Designing a helical minibinder against a basic surface of ribosomal protein eL19

The chosen site on large ribosomal subunit protein eL19 posed a problem of charge. It is crowded with arginine and lysine, whose positive tips sit on long hydrocarbon stems, interspersed with nonpolar residues. A binder has to balance pairing with those charges against covering the nonpolar surface around them. All structures and binding outcomes described here were predicted by computation, and none was measured in an assay.

The target sequence was: MKLSTQKRLAAGVMKVGTSRVWIDPQFEDEVSLAITREDIRRLVDEGAIQKRQKLGVSRGRARYILKQKRKGQRKGPGRKKGKHTANLSKKDRWMMKIRPMRRELTRLRGEGRITRSVYRDLYLKAKGNAFRNTAHLRTYIKEHKLEAKKKR

The starting design, an acidic minibinder of three helices, was: DEIEEEIEEYLEDALDDLDFAEEALEEAMEKHPPEVVEDFVEEMRELVKKLQRLVEKFMRGEDFEEIMREVERLTEDIFKYLQRLMELLQ

Computed backbone of the complex, before any changes:
């Protein structure tokens, strides 16, 4: 249902950005009938329209700081081969496995080959160590018929 | 050094997990009344704060063994948070 006009009006009434407007899905029909700011005010008082919390969880500063650290760091060009520490943690090996699988899942979602819901499920399963590698992940997708149907 | 590279990779992984969590949380915020998701929003903020503190410690060159332990703990906390958030989205 198209409620963009009502969202815009509610944003003005509540003095927040449009993205912070929440409209109760159970009340969409009633909200669609709202025309005036007074109509919207009544719906806000009833709780059918509310302010979303401001998320405020930007990670840009953290990514910037890590990027600055990396500029001063020499990558291992001509990296020493064969120094194998027996103390590699299970988490280090897990990270080597999980990163390619996340890239594959992001790619499949971006190409529209899996839905967002499937992406979330597989991301969490991969994080939970359900797949041995990317090949196993791809086989799992095929066997469970998780690819999105192409609309023709 | 090698431990520095590992810490950096774990921090980047935690950032990626929090990007994933943010997408899921935004959907939950759309589907549910604000009071239902209030704790999830606050927990997300706390996880981001912990991450930012660890990145700053890493930049200052503090105790890398302690940073590694804290990052591993943070990763586990993010995973538990994601499990609870996905249950809400079902």
């Amino acid at each position: 249902m198209k409620l963009s006009t009502q969202k815009r009006l509610a944003a003005g009434v509540m003095k927040v950005g449009t993205s912070r407007v929440w409209i109760d899905p159970q009340f969409e029909d009633e909200v669609s009938l709202a025309i005036t700011r007074e109509d919207i005010r009544r719906l806000v008082d009833e709780g059918a329209i509310q302010k979303r919390q401001k998320l405020g969880v930007s990670r840009g500063r953290a990514r910037y700081i890590l990027k600055q650290k990396r500029k001063g760091q020499r990558k291992g060009p001509g990296r020493k081969k064969g120094k194998h520490t027996a103390n590699l943690s299970k988490k280090d090996r897990w990270m080597m496995k999980i990163r390619p699988m996340r890239r594959e899942l992001t790619r499949l979602r971006g190409e529209g080959r899996i839905t967002r819901s499937v992406y979330r499920d597989l991301y969490l399963k991969a994080k939970g160590n359900a797949f041995r590698n990317t090949a196993h992940l791809r086989t799992y997708i095929k066997e469970h018929k998780l690819e999105a149907k192409k609309k023709r | 050094d090698e431990i520095e590279e590992e810490i950096e990779e774990y921090l980047e992984d935690a950032l990626d997990d929090l990007d994933f969590a943010e997408e899921a949380l935004e959907e939950a915020m759309e589907k549910h009344p604000p009071e239902v998701v209030e704790d999830f929003v606050e927990e997300m903020r706390e996880l981001v704060k912990k991450l930012q503190r660890l990145v700053e410690k890493f930049m200052r060159g503090e105790d890398f063994e302690e940073i590694m332990r804290e990052v591993e703990r943070l990763t586990e906390d993010i995973f538990k948070y994601l499990q609870r958030l996905m249950e809400l989205l079902q």

Each trial introduced mutations into the best binder so far, termed the parent sequence, and was compared with it.

In the first trial, the predicted effect of Glu72Arg/Gln83Asn was to leave binding about as it was. In the binder's third helix, Glu72 had rested against target Lys91, whereas arginine found no lasting partner. The shorter Asn83 kept only a marginal hold on target Leu124. Neither original contact appeared essential.

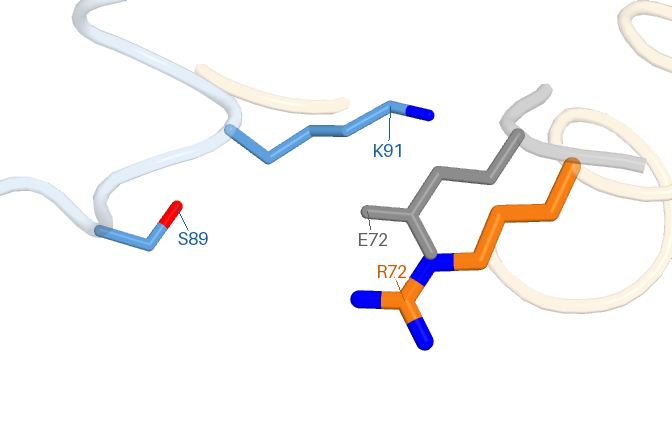
Glu72Arg is shown near target Ser89 and Lys91, with the old side chain in gray, the new one in orange and target residues in blue. Here and below, any dashes link polar atoms that lie close in one sampled model; a bond that most other predictions lack is treated as absent in the text.

For the Leu15Glu/Glu27Tyr variant, predicted affinity fell. In the first helix, Leu15 had lain against target Arg59, Ala62 and Arg63, and Glu27 had formed a salt bridge with target Arg120. The variant could not be placed reliably on the target, so its contacts were unknown. Losing either the nonpolar cover or the ion pair might have been responsible.

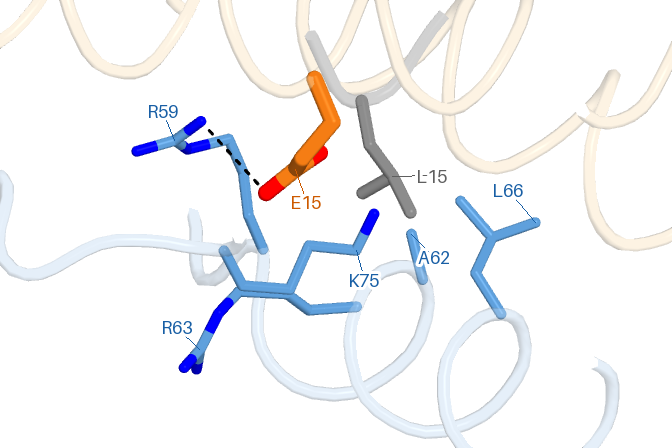
Leu15Glu is shown with target Arg59, Ala62, Arg63 and Leu66.

With Glu6Met/Glu8Arg/Pro34Ala, the model suggested that binding would be essentially untouched. Met6 escaped the repulsion between binder Glu6 and target Asp92 and met target Leu88, but Arg8 replaced a salt bridge to target Arg70 with a like-charge encounter. Ala34, in the second helix, gave up proline's contact with target Trp22 and made a backbone hydrogen bond to target Gln50. Gains and losses may have cancelled.

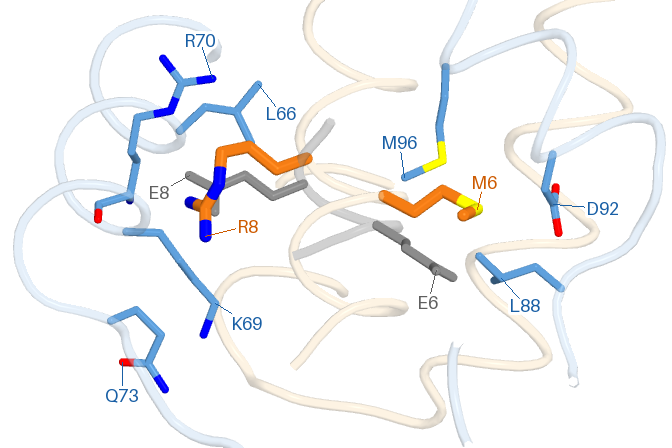
Glu6Met and Glu8Arg are shown with target Arg70, Leu88 and Asp92.

Asp17Ser/Phe20Leu/Glu72His was expected to leave binding much as it was. Binder Ser17 kept the hydrogen bond to target Tyr123 but lacked aspartate's salt bridges to target Arg102 and Lys127. Leu20 covered target Tyr119, Arg120 and Tyr123 as phenylalanine had, and His72 stayed against target Lys91. New salt bridges from binder Glu9 and Glu76 may have compensated for those lost.

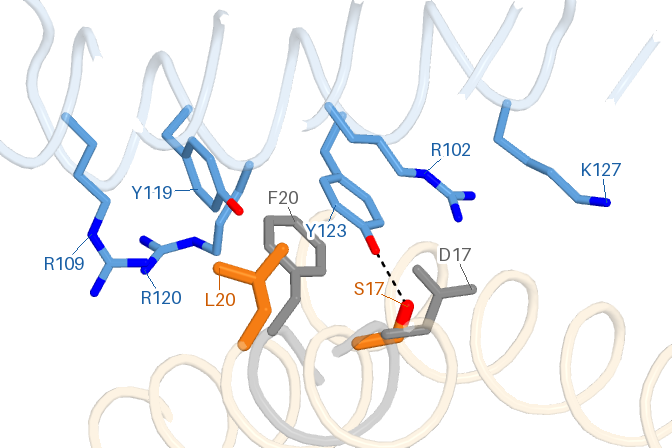
Phe20Leu and Asp17Ser are shown with target Arg102, Tyr119, Arg120, Tyr123 and Lys127.

Computed affinity stayed level for Tyr10Met/Leu18Val/Lys31Arg. Binder Tyr10 had contacted target Lys91 and Met95 and hydrogen-bonded to the lysine's backbone, while methionine only grazed Lys91. Val18 retained leucine's contact with target Arg59, and binder residue 31 remained at the fringe, by target Trp22 and Pro25. The tyrosine therefore seemed dispensable.

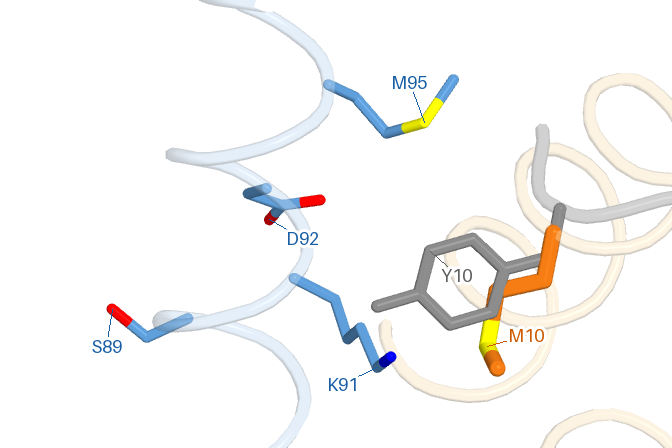
Tyr10Met is shown with target Lys91, Asp92 and Met95.

If Glu4Val/Asp16Tyr were made, binding would probably be little altered, according to the model. These first-helix mutations removed salt bridges to target Lys69 and Arg63, respectively. Val4 hardly reached target Gln73, but Tyr16 settled against target Arg102. Aromatic rings associate well with arginine, which may have offset the lost ion pairs.

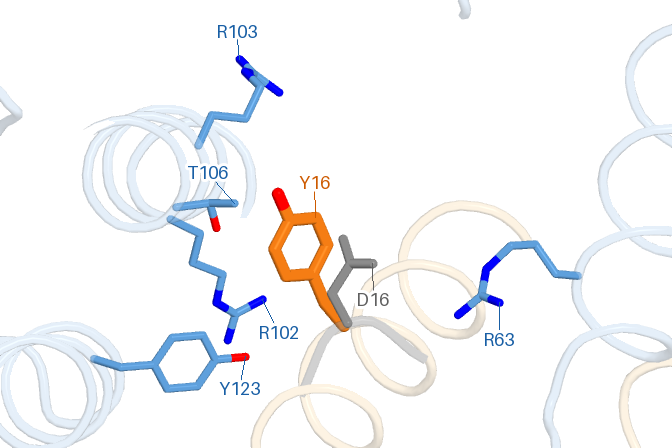
Asp16Tyr is shown with target Arg63, Arg102 and Tyr123.

The predicted effect of Glu6Ile/Glu8Ile/Leu82Met was to strengthen binding. Binder Ile6 stayed against target Asp92 without repelling it, and Ile8 traded the salt bridge with target Arg70 for nonpolar contact with both Lys69 and Arg70. In the third helix, Met82 added target Tyr123 to leucine's contact with Leu124. Less repulsion and broader nonpolar contact plausibly helped, although the contributions could not be separated. This variant became the parent sequence.

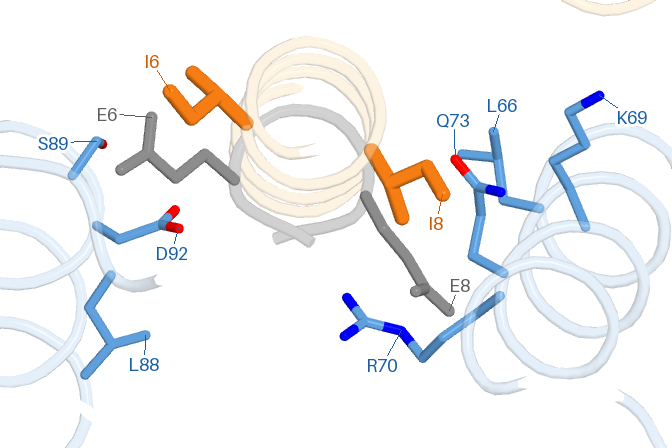
Glu8Ile and Glu6Ile are shown with target Lys69, Arg70 and Asp92.

For Asp16Phe/Met86Asn, predicted affinity rose greatly. Binder Phe16 exchanged salt bridges to target Arg63 and Arg102 for contact with Arg102 and Tyr123. Near the end of the third helix, Met86 had simply leaned on target Arg120 and Leu124, whereas Asn86 hydrogen-bonded to Arg120 and Asp121 while still touching Leu124. An amide both donates and accepts hydrogen bonds, which suits neighbouring opposite charges. Either mutation could have contributed, and both were carried forward.

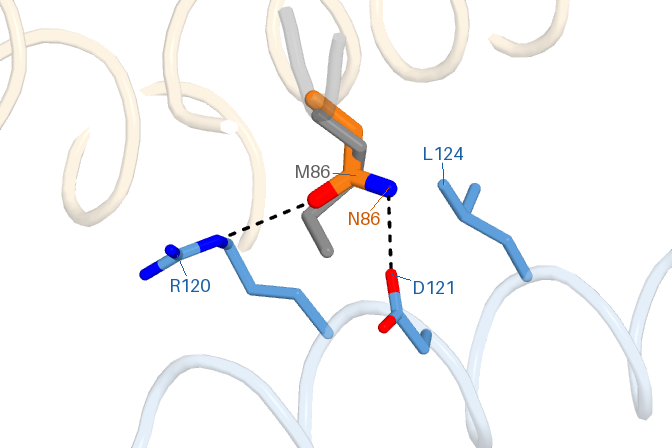
Met86Asn is shown with target Arg120, Asp121 and Leu124.

With Phe20Val/Arg45Tyr, modelled binding was compromised. Binder Phe20 had spanned target Tyr119, Arg120, Tyr123 and Leu124, but valine reached only the tyrosines. In the second helix, Arg45 had hydrogen-bonded to the backbone of target Lys54 and Leu55, while tyrosine merely brushed target Val57. Both the smaller patch and the missing hydrogen bonds were plausible causes.

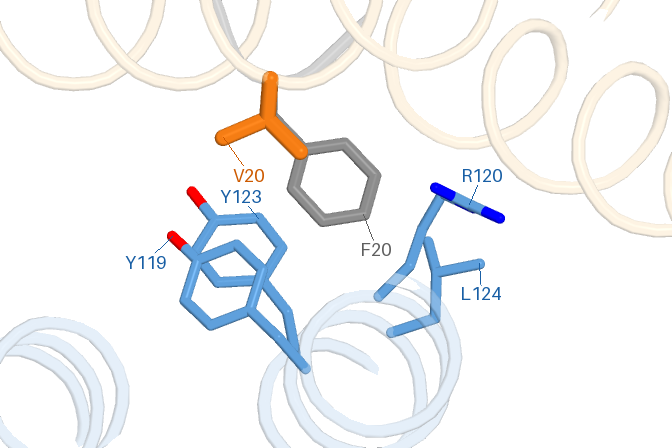
Phe20Val is shown with target Tyr119, Arg120, Tyr123 and Leu124.

Tyr10Glu/Glu72Asp was computed to strengthen binding. Binder Tyr10 had touched target Lys91, and Glu72 by then had no consistent partner. Both new carboxylates formed salt bridges with that lysine, one from the first helix and one from the third. Binder Ile6 also nestled against target Lys91, Asp92 and Met95. Better charge pairing was a likely explanation, and the pair entered the parent sequence.

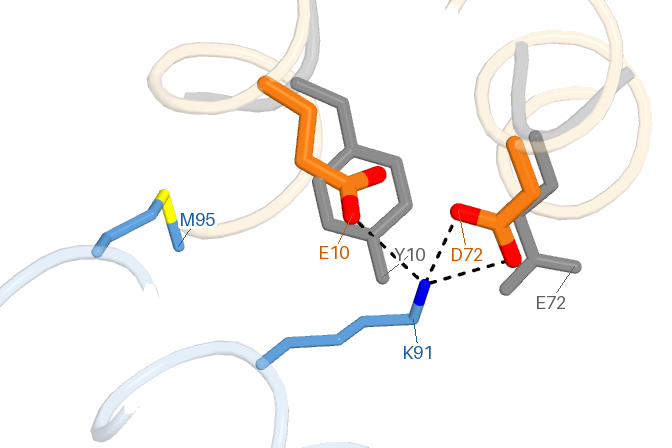
Tyr10Glu and Glu72Asp are shown with target Lys91 and Met95.

Expected affinity fell steeply for Glu22Asp/Val48Arg. Binder Asp22 kept the salt bridge to target Arg59 but no longer touched target Leu55. In the second helix, Arg48 retained valine's contact with target Val57 while bringing a positive charge close to Arg59, which lost its contacts with binder Leu15, Leu18 and Asp19. Repulsion may have unsettled this whole cluster, though the shorter acid could have shared the blame.

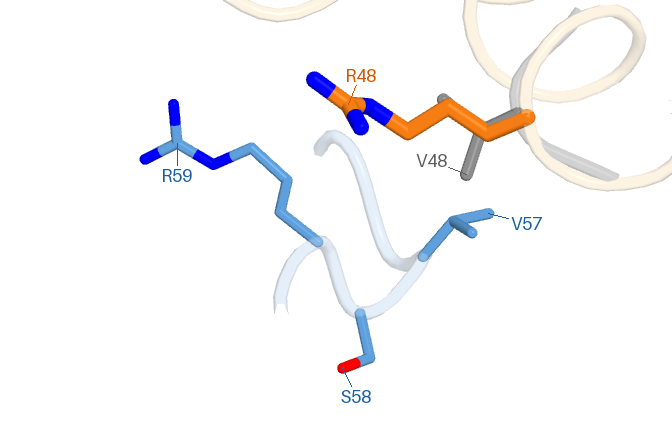
Val48Arg is shown with target Val57, Ser58 and Arg59.

If Glu10Met/Glu30Asp/Gln52Asn were made, the model indicated, binding would probably improve. Binder Met10 surrendered the salt bridge to target Lys91 but lay against both Lys91 and Met95. At the end of the first helix, Asp30 preserved a backbone hydrogen bond to target Trp22 and added a salt bridge to target Arg52. Binder Asn52 kept glutamine's hydrogen bond to the backbone of target Ser58. The new ion pair may have helped, and binder Asp72 perhaps sufficed for the lysine. All three mutations were retained.

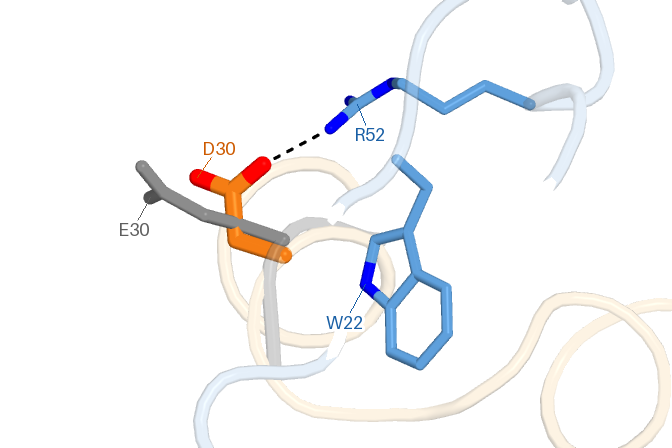
Glu30Asp is shown with target Trp22 and Arg52.

Leu15Val/Met59Val left predicted binding about where it was. Binder Val15 kept leucine's contact with target Arg63 but not with Arg59, and Val59, in the second helix, still met target Ile65. Smaller nonpolar residues thus seemed adequate at both positions.

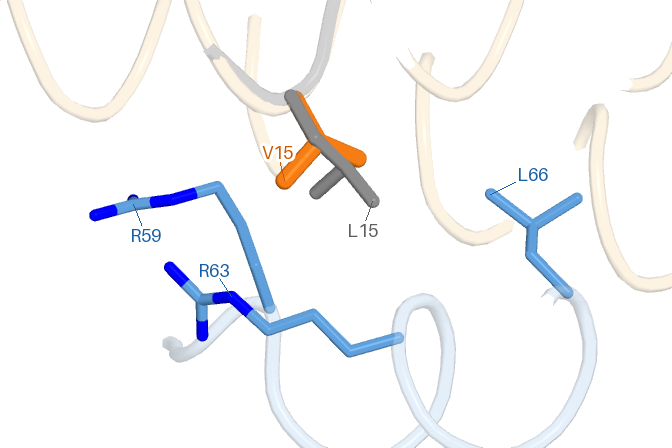
Leu15Val is shown with target Arg59, Arg63 and Leu66.

For Glu5Leu/Met68Val, computed affinity stayed level. Binder Glu5 had scarcely met target Gln73, whereas leucine lay against Gln73 and Arg79. In the third helix, Val68 maintained methionine's contact with target Lys91 but fell short of Leu88. The added and forfeited contacts may have balanced.

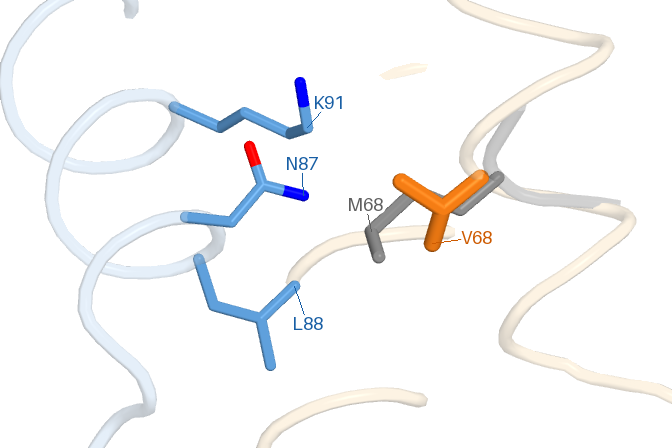
Met68Val is shown with target Asn87, Leu88 and Lys91.

With Glu5Asp/Leu18Phe, binding would probably be unaffected, on the model's estimate. Binder Asp5 was as remote from target Gln73 as glutamate had been, and Phe18 took over leucine's contact with target Arg59. Since valine had also served there, position 18 appeared tolerant of nonpolar residues of different sizes.

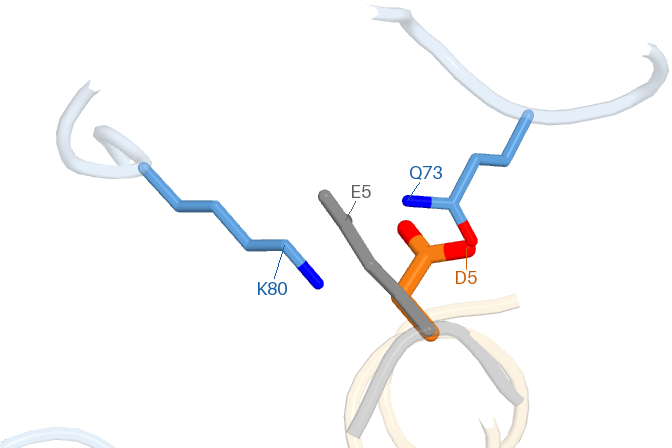
Glu5Asp is shown with target Gln73 and Lys80.

The predicted effect of Glu26Tyr/Asn86Phe was to weaken binding severely. Binder residue 26 was peripheral in both forms, skimming target Arg52 before and Leu55 afterwards. Phe86 touched target Arg120 and Leu124 but could not reproduce asparagine's hydrogen bonds to Arg120 and Asp121, and the distant binder residues Ile3 and Ile6 also lost contacts. Together with the earlier replacement of methionine, this suggested a polar preference at position 86, although neither trial changed it alone.

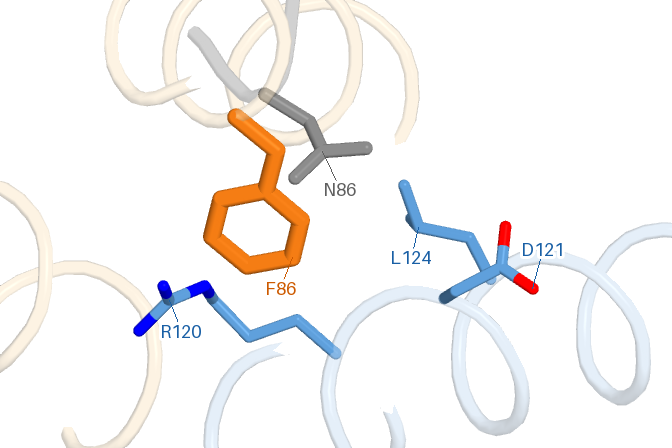
Asn86Phe is shown with target Arg120, Asp121 and Leu124.

Modelled affinity fell for Glu23Met/Met44Glu. Binder Met23 still touched target Arg109, but without glutamate's salt bridge. In the second helix, Glu44 left methionine's contact with target Leu55 to pair with target Arg59, and neighbouring binder Arg45 lost its hold on Leu55. Another acid for Arg59, already paired with binder Asp19 and Glu22, apparently did not repay these losses.

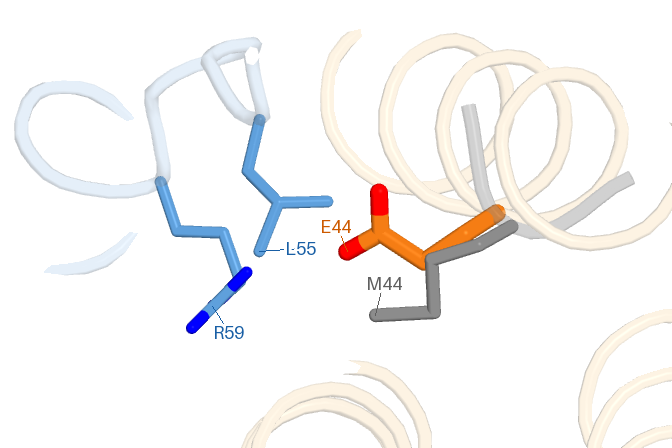
Met44Glu is shown with target Leu55 and Arg59.

If Glu2Lys/Phe20Gln were made, predicted binding would remain much the same. Binder Lys2 exchanged a hydrogen bond to target His84 for contact with target Lys81. Gln20 no longer reached target Arg120 or Leu124, but touched Tyr119 and Tyr123 and hydrogen-bonded to the former. That bond, unavailable to valine, may have compensated for the smaller footprint.

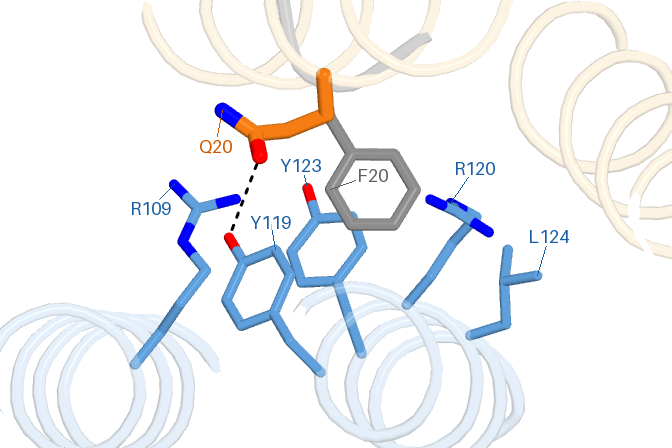
Phe20Gln is shown with target Tyr119, Arg120, Tyr123 and Leu124.

The best design overall came from the twelfth trial and differed from the start by Glu6Ile/Glu8Ile/Tyr10Met/Asp16Phe/Glu30Asp/Gln52Asn/Glu72Asp/Leu82Met/Met86Asn. It was predicted to bind far better than the starting design, through a confidently modelled interface.

Its sequence was: DEIEEIIIEMLEDALFDLDFAEEALEEAMDKHPPEVVEDFVEEMRELVKKLNRLVEKFMRGEDFEEIMREVDRLTEDIFKYMQRLNELLQ

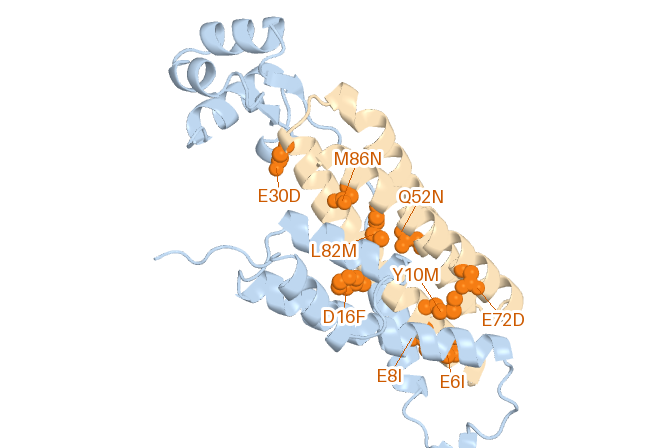
The final complex is shown with the target in pale blue, the binder in pale orange and side chains that differ from the start as orange spheres.

Taken together, the predictions favored a binder that paired the target's charges selectively and covered the surface between them, although mutations always came in groups and individual roles remained inferences. The best design placed acids at binder positions 19 and 22 for target Arg59, 23 for Arg109, 27 for Arg116 and Arg120, 30 for Arg52, and 72 for Lys91. It used nonpolar residues at binder positions 6, 8 and 10 along the first helix, at 15 and 18 beside target Arg59, at 44 and 48 against the target loop bearing Leu55 and Val57, and at 82 against target Leu124. Binder Phe16 covered target Arg102 and Tyr123, while position 20 accepted phenylalanine, leucine or glutamine against the target's tyrosines. Hydrogen bonds came from binder Arg45 and Asn52 to the target backbone, and from Asn86 to target Arg120 and Asp121.

The predictions argued most strongly against variants that put a positive charge at binder position 48, beside target Arg59, or a nonpolar ring in place of binder Asn86. They also disfavored variants with acids at the nonpolar binder positions 15 or 44, and the one that combined valine at 20 with the loss of Arg45. Even on so basic a target, they favored negative charge where it could find a partner without displacing a useful nonpolar contact.